Student: How does a nanobody grip a site that mixes charged helical surfaces with a glycine-rich, acidic tail? Such polar groups are already well served by water. The target is a transcriptional regulator with an XRE-family HTH domain from Pseudochelatococcus contaminans, possibly just one domain of the protein.

Target sequence: MITPTQSKMARAALDWSIRDLARQAAVGVSTVTRFENGQGEPIPATVQAIKLALEAEGIRFTEHGVEMPALGGNDE

Starting nanobody: QVQLQESGGGLVQAGGSLRLSCAASGGTLRNFFGGWFRQAPGKEREFVAASSGSGGRTYYADSVRGRFTISRDNAKNTVYLEMNSLKPEDTAVYYCAAVPPPPWNVRDPSEWSFWGQGTQVTVSS

Structure prediction before any mutation:
Amino acid sequence: MITPTQSKMARAALDWSIRDLARQAAVGVSTVTRFENGQGEPIPATVQAIKLALEAEGIRFTEHGVEMPALGGNDE
Amino acid sequence: QVQLQESGGGLVQAGGSLRLSCAASGGTLRNFFGGWFRQAPGKEREFVAASSGSGGRTYYADSVRGRFTISRDNAKNTVYLEMNSLKPEDTAVYYCAAVPPPPWNVRDPSEWSFWGQGTQVTVSS
């Protein structure tokens, strides 16, 4: 599972707010907020939804961080 | 199982415009890269355009940059290709494609998991 820190790093790379991530992951804004703040124990399906939304933008999660490769071309 | 269906192809004069649609069923495209490829007779299938899941990252073949626009509407589970300033060289069967994230190279047809059946676009002089 990705960590709260990795989620924040990915959002920064995308210039996304918590609201942007919540919309794309189809989860509540408060759910993303609690996850990124380390509050409560989010269910694995919720963490997976967040991860998939970020990966759908070309984010790759490394052991302790994130990458955003060019994916074979120019971003437009 | 995601299934893709293209529409909007047809015959158009050079300089004209067409808008292609790719509707998905059996699953959501929200978390997939969406893309368009084309194949002219006697040629290999070639990359046209790709879009990230949100639509925030887009990619174009050099031959269509500035003339074609990829977009998507995740609420409608649909990816679009707006084609302007069409040339006879754009004549091809256009295929919609989708791939679960993250792809390594969006321009490589072998990266893409799901394909539509294609829609013919013919640009006359």

Tutor: Burying a polar group costs energy unless a new partner replaces the water. All structures here are predicted, and the binding outcomes are computed from their interfaces rather than measured. Numbering runs sequentially along each chain, without an antibody scheme. Substitutions are always in the binder, and each variant is compared with the working design, the best so far.

Student: What happens with p.Gly56Arg in CDR2 and p.Arg107Ile in CDR3?

Tutor: The variant underperforms in silico. Gly56 only grazes target Glu57; arginine forms a salt bridge with target Asp20 but nears the like-charged Arg23. Ile107 still touches target Gly72 but lacks arginine's hydrogen bond to its backbone. Either change could be responsible.

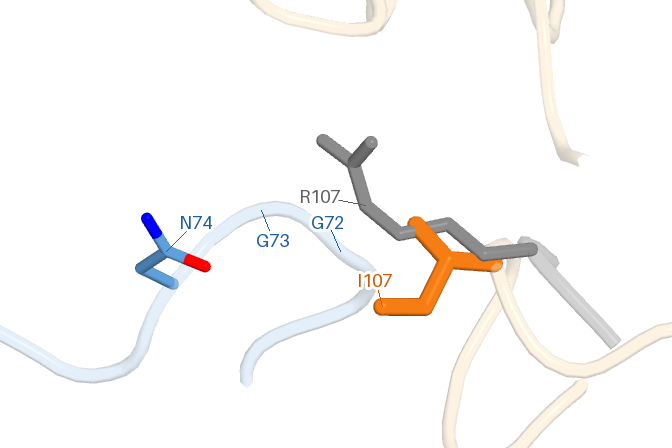
The p.Arg107Ile site beside target Gly72, Gly73 and Asn74, with the old side chain gray, the new one orange and target residues blue. The close-ups each come from a single predicted structure, whose polar contacts are dashed; the discussion ignores those that don't recur across predictions.

Student: And p.Asn31Leu in CDR1 with p.Asn105Asp in CDR3?

Tutor: The ranking is essentially unchanged. Leucine rests against target Leu52 as asparagine does, and position 105 stays at the fringe of target Leu71 and Gly72. We keep the starting design.

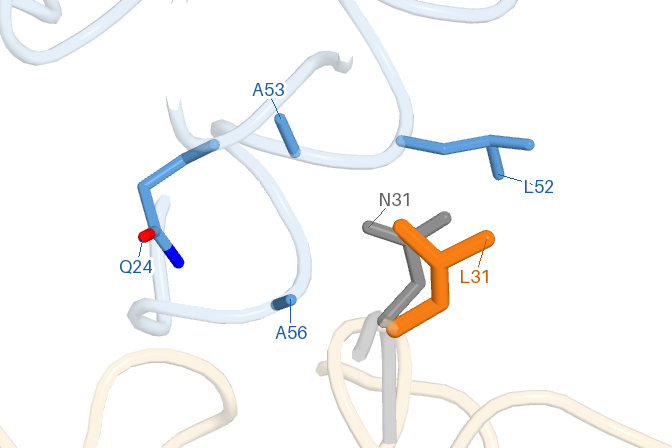
The p.Asn31Leu site with target Gln24, Leu52, Ala53 and Ala56.

Student: What about p.Gly53Pro and p.Tyr59His, both in CDR2?

Tutor: That is a predicted gain, and it becomes the working design. Proline gives up glycine's backbone hydrogen bonds to target Ala56 and Glu57, but nestles against Ala56 and may stiffen the loop. His59 keeps tyrosine's hydrogen bond to target Asp75 and adds bonds to the backbone of Ala70 and Gly73. Their contributions cannot be separated here.

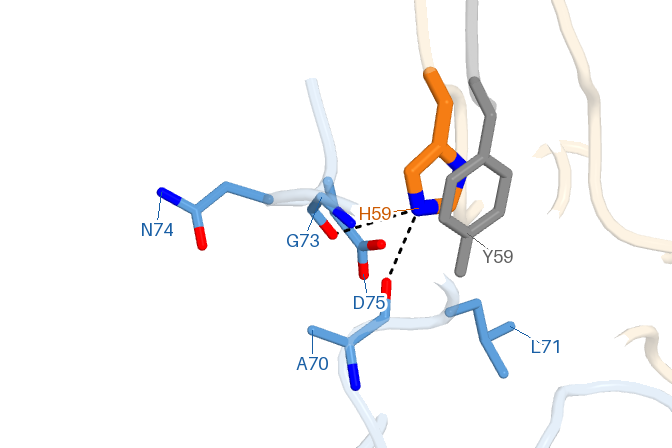
The p.Tyr59His site with target Ala70, Leu71, Gly73, Asn74 and Asp75.

Student: How do p.Pro53Met and p.Thr58Tyr fare in that loop?

Tutor: They rank far worse, and the complex cannot be modelled reliably. Before the change, Pro53 meets target Ala56 and Thr58 hydrogen-bonds to the backbone of target Glu76. Bulkier side chains might disturb either arrangement.

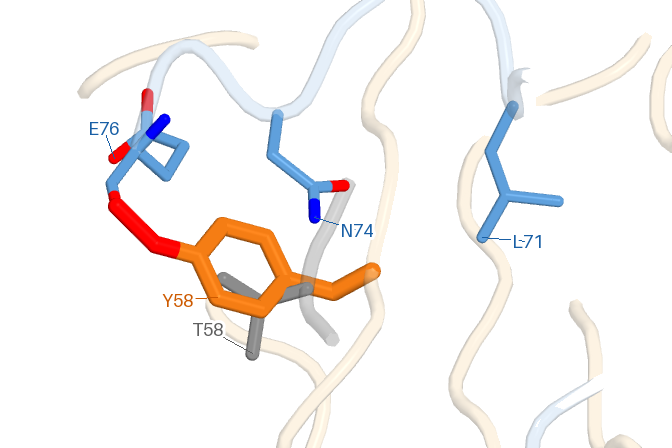
The p.Thr58Tyr site with target Leu71, Asn74 and Glu76.

Student: Suppose we take p.Arg30Lys in CDR1 and p.Pro102Ser in CDR3?

Tutor: The predicted loss is large. Arg30 hydrogen-bonds to the backbone of target Arg23 and Gln24, whereas lysine finds no lasting partner despite having the same charge. Pro102 lies against target Ala56 and Gly58, while serine only skims the surface. Both lose their hold.

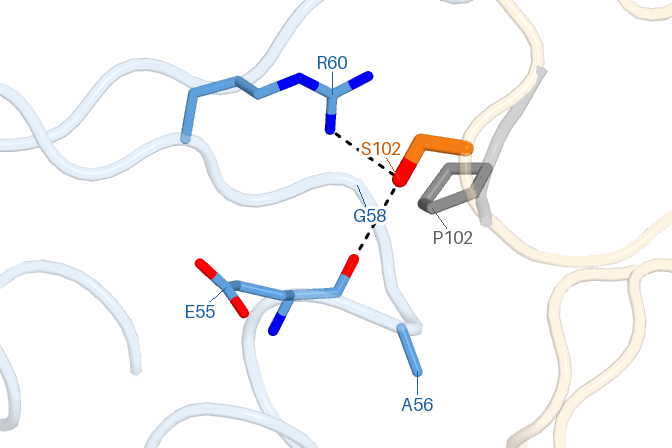
The p.Pro102Ser site with target Glu55, Ala56, Gly58 and Arg60.

Student: What of p.Arg57Lys in CDR2 and p.Pro103Val in CDR3?

Tutor: This variant underperforms badly in silico, with no dependable binding geometry. Binder Arg57 bonds to the backbone of target Glu57 and Pro69, lies along Met68 and Leu71, and makes a salt bridge with Asp75. Lysine's compact amine probably cannot span that network. Pro103 hardly reaches target Leu71, though it may shape CDR3.

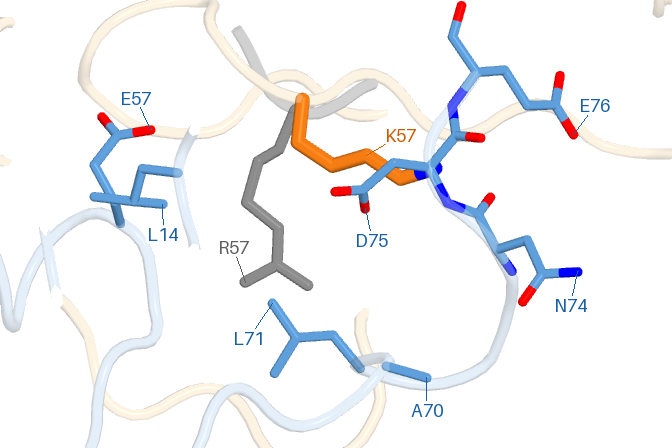
The p.Arg57Lys variant laid onto the earlier design's pose, near target Leu14, Glu57, Leu71 and Asp75.

Student: And the CDR3 neighbours p.Trp104Asp and p.Asn105Val?

Tutor: Together they are expected to hurt. Trp104 leans on target Arg60 and Asn105 brushes Leu71 and Gly72, but neither replacement holds a contact, so aspartate gains no salt bridge. Binder Arg57 also loses its salt bridge to target Asp75, suggesting effects beyond this loop.

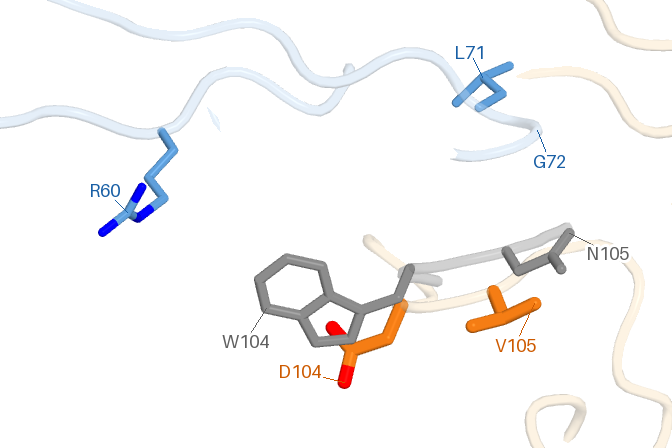
The p.Trp104Asp and p.Asn105Val sites with target Arg60, Leu71 and Gly72.

Student: How about p.Ser54Gly in CDR2 with p.Val106Ile in CDR3?

Tutor: They bring a large predicted loss and leave the placement uncertain. Ser54 fits against target Trp16 and Gln24, bonding to Glu57 through both backbone and hydroxyl; glycine has no hydroxyl. Val106 pairs its backbone with that of target Leu71, which extra bulk could disrupt.

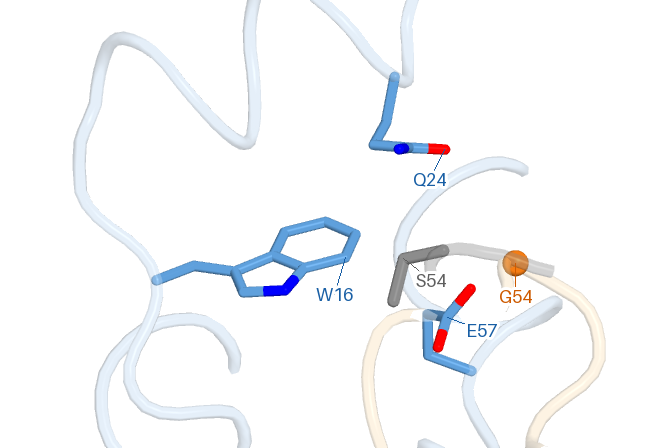
The p.Ser54Gly site with target Trp16, Gln24 and Glu57.

Student: What do p.Arg57Leu and p.Trp104Arg do?

Tutor: The variant ranks much worse, without a trustworthy docked structure. Leucine cannot supply Arg57's side-chain hydrogen bonds or salt bridge. At 104, a positive charge replaces the ring that lies against target Arg60, so repulsion may contribute too.

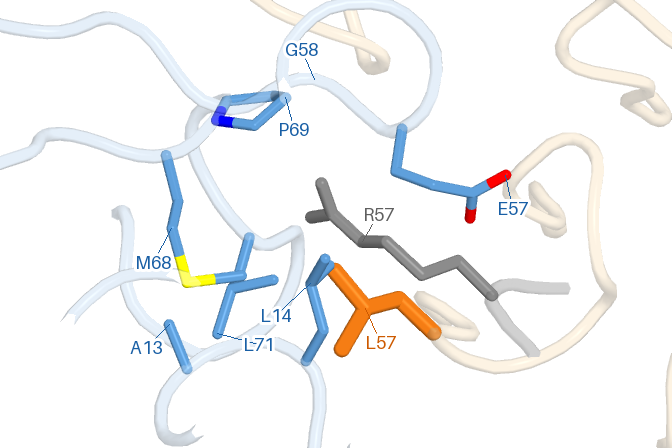
The p.Arg57Leu site with target Leu14, Glu57, Met68, Pro69 and Leu71.

Student: What follows from p.Pro53His and p.His59Gln?

Tutor: A steep predicted loss, with the binding mode unresolved. Histidine removes proline's backbone constraint beside target Ala56. Glutamine can hydrogen-bond, but may be too flexible to take over His59's links to target Ala70, Gly73 and Asp75.

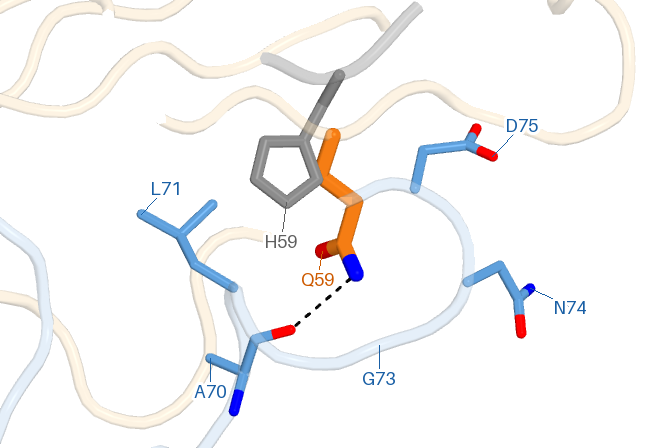
The p.His59Gln site with target Ala70, Leu71, Gly73, Asn74 and Asp75.

Student: And p.Phe33Leu in CDR1 with p.Ser54Arg?

Tutor: These are expected to hurt considerably. Leucine scarcely reaches target Leu71, which phenylalanine contacts. Arg54 bonds to the backbone of target Gln24 but loses serine's side-chain bond to Glu57. The binder shifts, and its Arg57 lets go of target Asp75. New local contacts can come at the expense of distant ones.

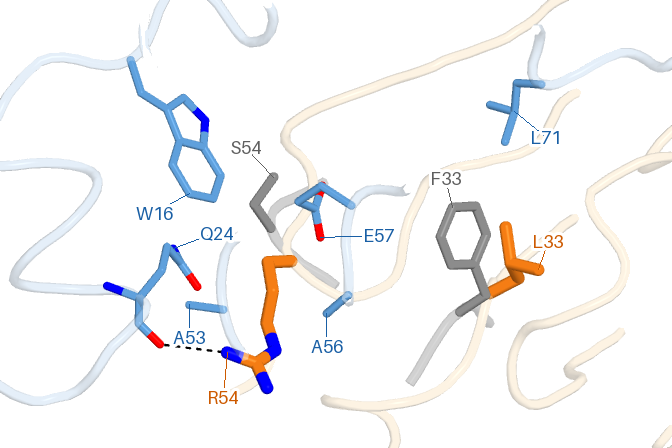
The p.Ser54Arg and p.Phe33Leu sites with target Trp16, Gln24, Glu57 and Leu71.

Student: What if p.Asn31Ser accompanies the reversion p.His59Tyr?

Tutor: It ranks about level, so the working design stays. Either residue at 31 only grazes target Ala56. Tyr59 keeps the bond to target Ala70's backbone and touches Gly73 and Asn74, but loses the bonds to Gly73 and Asp75. Both rings seem acceptable, hinting that Pro53 matters in the earlier gain, though no variant isolates it.

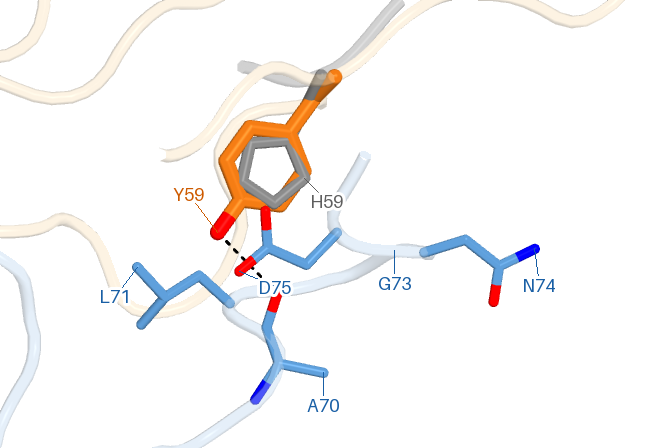
The p.His59Tyr site with target Ala70, Leu71, Gly73, Asn74 and Asp75.

Student: How does p.Thr58Tyr do alongside p.Val106Leu?

Tutor: It underperforms heavily in silico, and no placement is convincing. The original residues make backbone pairings with target Glu76 and Leu71, respectively. Both are branched close to the backbone, favoring an extended shape that the replacements may support less well. Tyr58 now features in two large losses, though never alone.

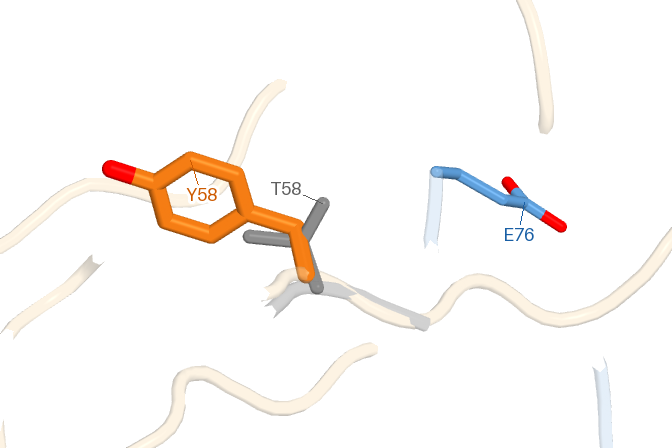
The p.Thr58Tyr variant laid onto the earlier design's pose, beside target Glu76.

Student: What about p.Phe33Trp and p.Gly56Thr?

Tutor: This pair outperforms the working design in silico and is carried forward. Tryptophan keeps phenylalanine's contact with target Leu71, and its ring NH can donate the new hydrogen bond to the backbone of target Ala56. Gly56 has no steady partner, whereas threonine hydrogen-bonds to target Trp16. Either addition, or both, could explain the gain.

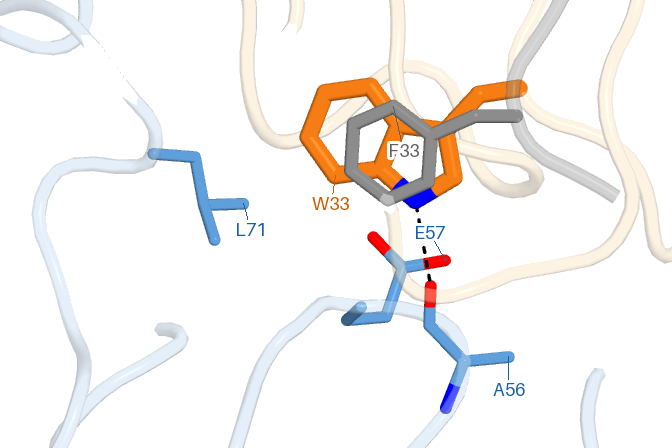
The p.Phe33Trp site with target Ala56, Glu57 and Leu71.

Student: And p.Ser54Met with p.Thr56Arg?

Tutor: They rank far worse. Methionine touches more of the target but lacks serine's hydroxyl for Glu57. Arg56 trades the bond to target Trp16 for one to Asp15's backbone and a salt bridge with Asp20, again approaching target Arg23. That repulsion may offset the attraction in both Arg56 variants.

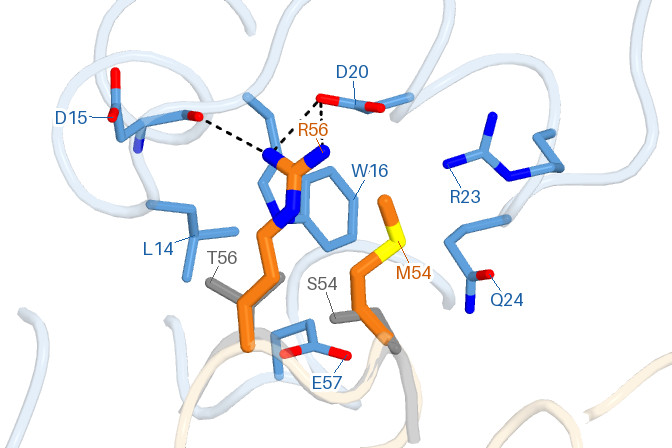
The p.Ser54Met and p.Thr56Arg sites with target Asp15, Trp16, Asp20, Arg23, Gln24 and Glu57.

Student: What comes of p.Trp33Tyr and p.Thr56Ile?

Tutor: A large predicted loss. Tyr33 still meets target Leu71 and Ile56 sits against target Trp16, but the hydrogen bonds to Ala56 and Trp16 disappear. Nonpolar contact alone appears a poor replacement at one or both positions.

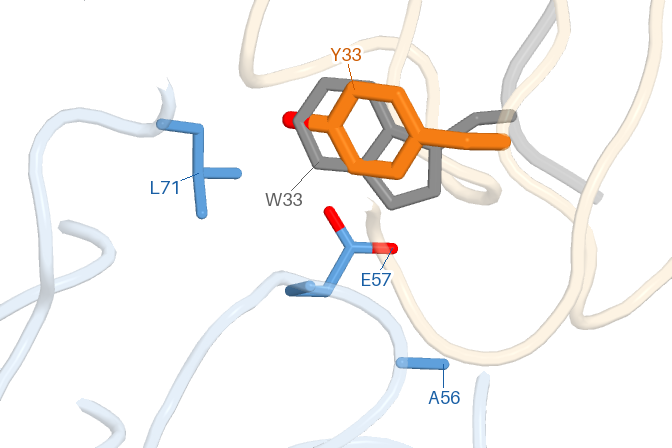
The p.Trp33Tyr site with target Ala56, Glu57 and Leu71.

Student: How do p.Trp104Gln and p.Val106Thr compare?

Tutor: They are expected to help, and both enter the working design. Threonine has roughly valine's shape, keeps the backbone pairing with target Leu71, and adds a hydroxyl bond to that same backbone. Trp104 by now only brushes target Leu71 and Gly72, as does glutamine. The added bond is a plausible explanation, but Gln104 may contribute.

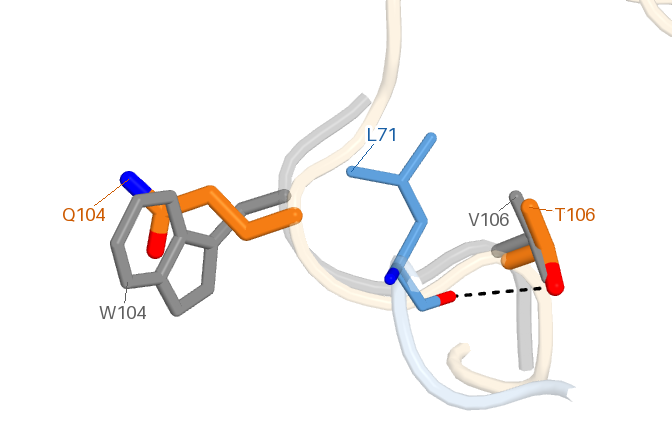
The p.Val106Thr and p.Trp104Gln sites beside target Leu71.

Student: And p.Arg30Tyr with p.Ser52His in CDR2?

Tutor: That variant ranks much worse, and its docking is too uncertain to interpret. Arg30 bonds to the backbone of target Arg23, and Ser52 to target Glu57. Rigid rings may fail to put their donors in the same places.

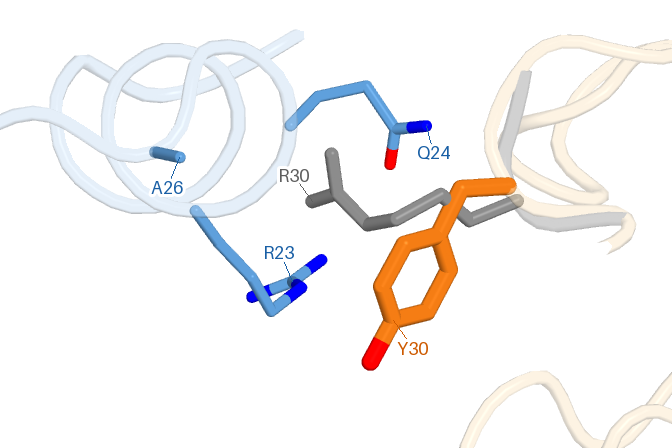
The p.Arg30Tyr variant laid onto the earlier design's pose, near target Arg23, Gln24 and Ala26.

Student: Which design comes out best overall?

Tutor: The one carrying p.Phe33Trp, p.Gly53Pro, p.Gly56Thr, p.Tyr59His, p.Trp104Gln and p.Val106Thr. It ranks far better than the start and has a confidently predicted interface.

Final nanobody: QVQLQESGGGLVQAGGSLRLSCAASGGTLRNFWGGWFRQAPGKEREFVAASSPSGTRTHYADSVRGRFTISRDNAKNTVYLEMNSLKPEDTAVYYCAAVPPPPQNTRDPSEWSFWGQGTQVTVSS

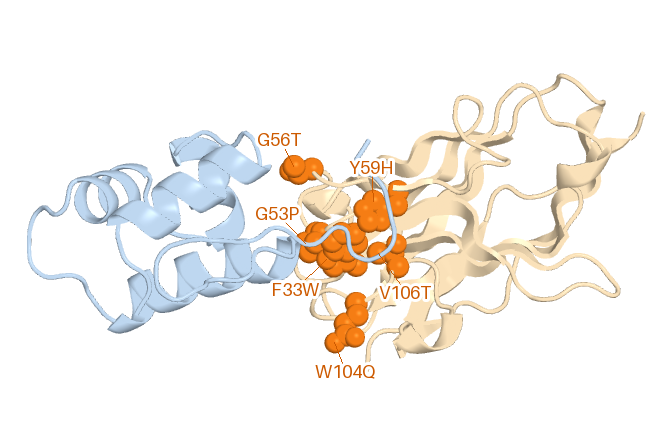
The whole final complex, with the target pale blue, the binder pale orange and side chains that differ from the start as orange spheres.

Student: So what does this target want from a binder?

Tutor: The predictions favor well-placed hydrogen bonds, many to exposed target backbone, with CDR2 carrying much of the interface. There they favor small hydroxyl side chains at 52 and 54 for target Glu57, proline at 53 against target Ala56, and threonine at 56 for target Trp16. Binder Arg57 links target backbone to Asp75, beside Thr58 and a histidine or tyrosine at 59 facing the tail.

In the other loops, they favor Arg30 for target Arg23's backbone, Trp33 spanning target Ala56 and Leu71, and Pro102 against target Gly58. Thr106 and Arg107 hold the backbone of target Leu71 and Gly72. Position 31 looks tolerant, and 104 need not be aromatic.

Since substitutions come in pairs, the cautions are inferences. The predictions disfavor bulk at 52 to 54 or 58, larger hydrophobic residues at 106, positive charge at 56 near target Arg23, and replacing Arg30 or Arg57, even with lysine.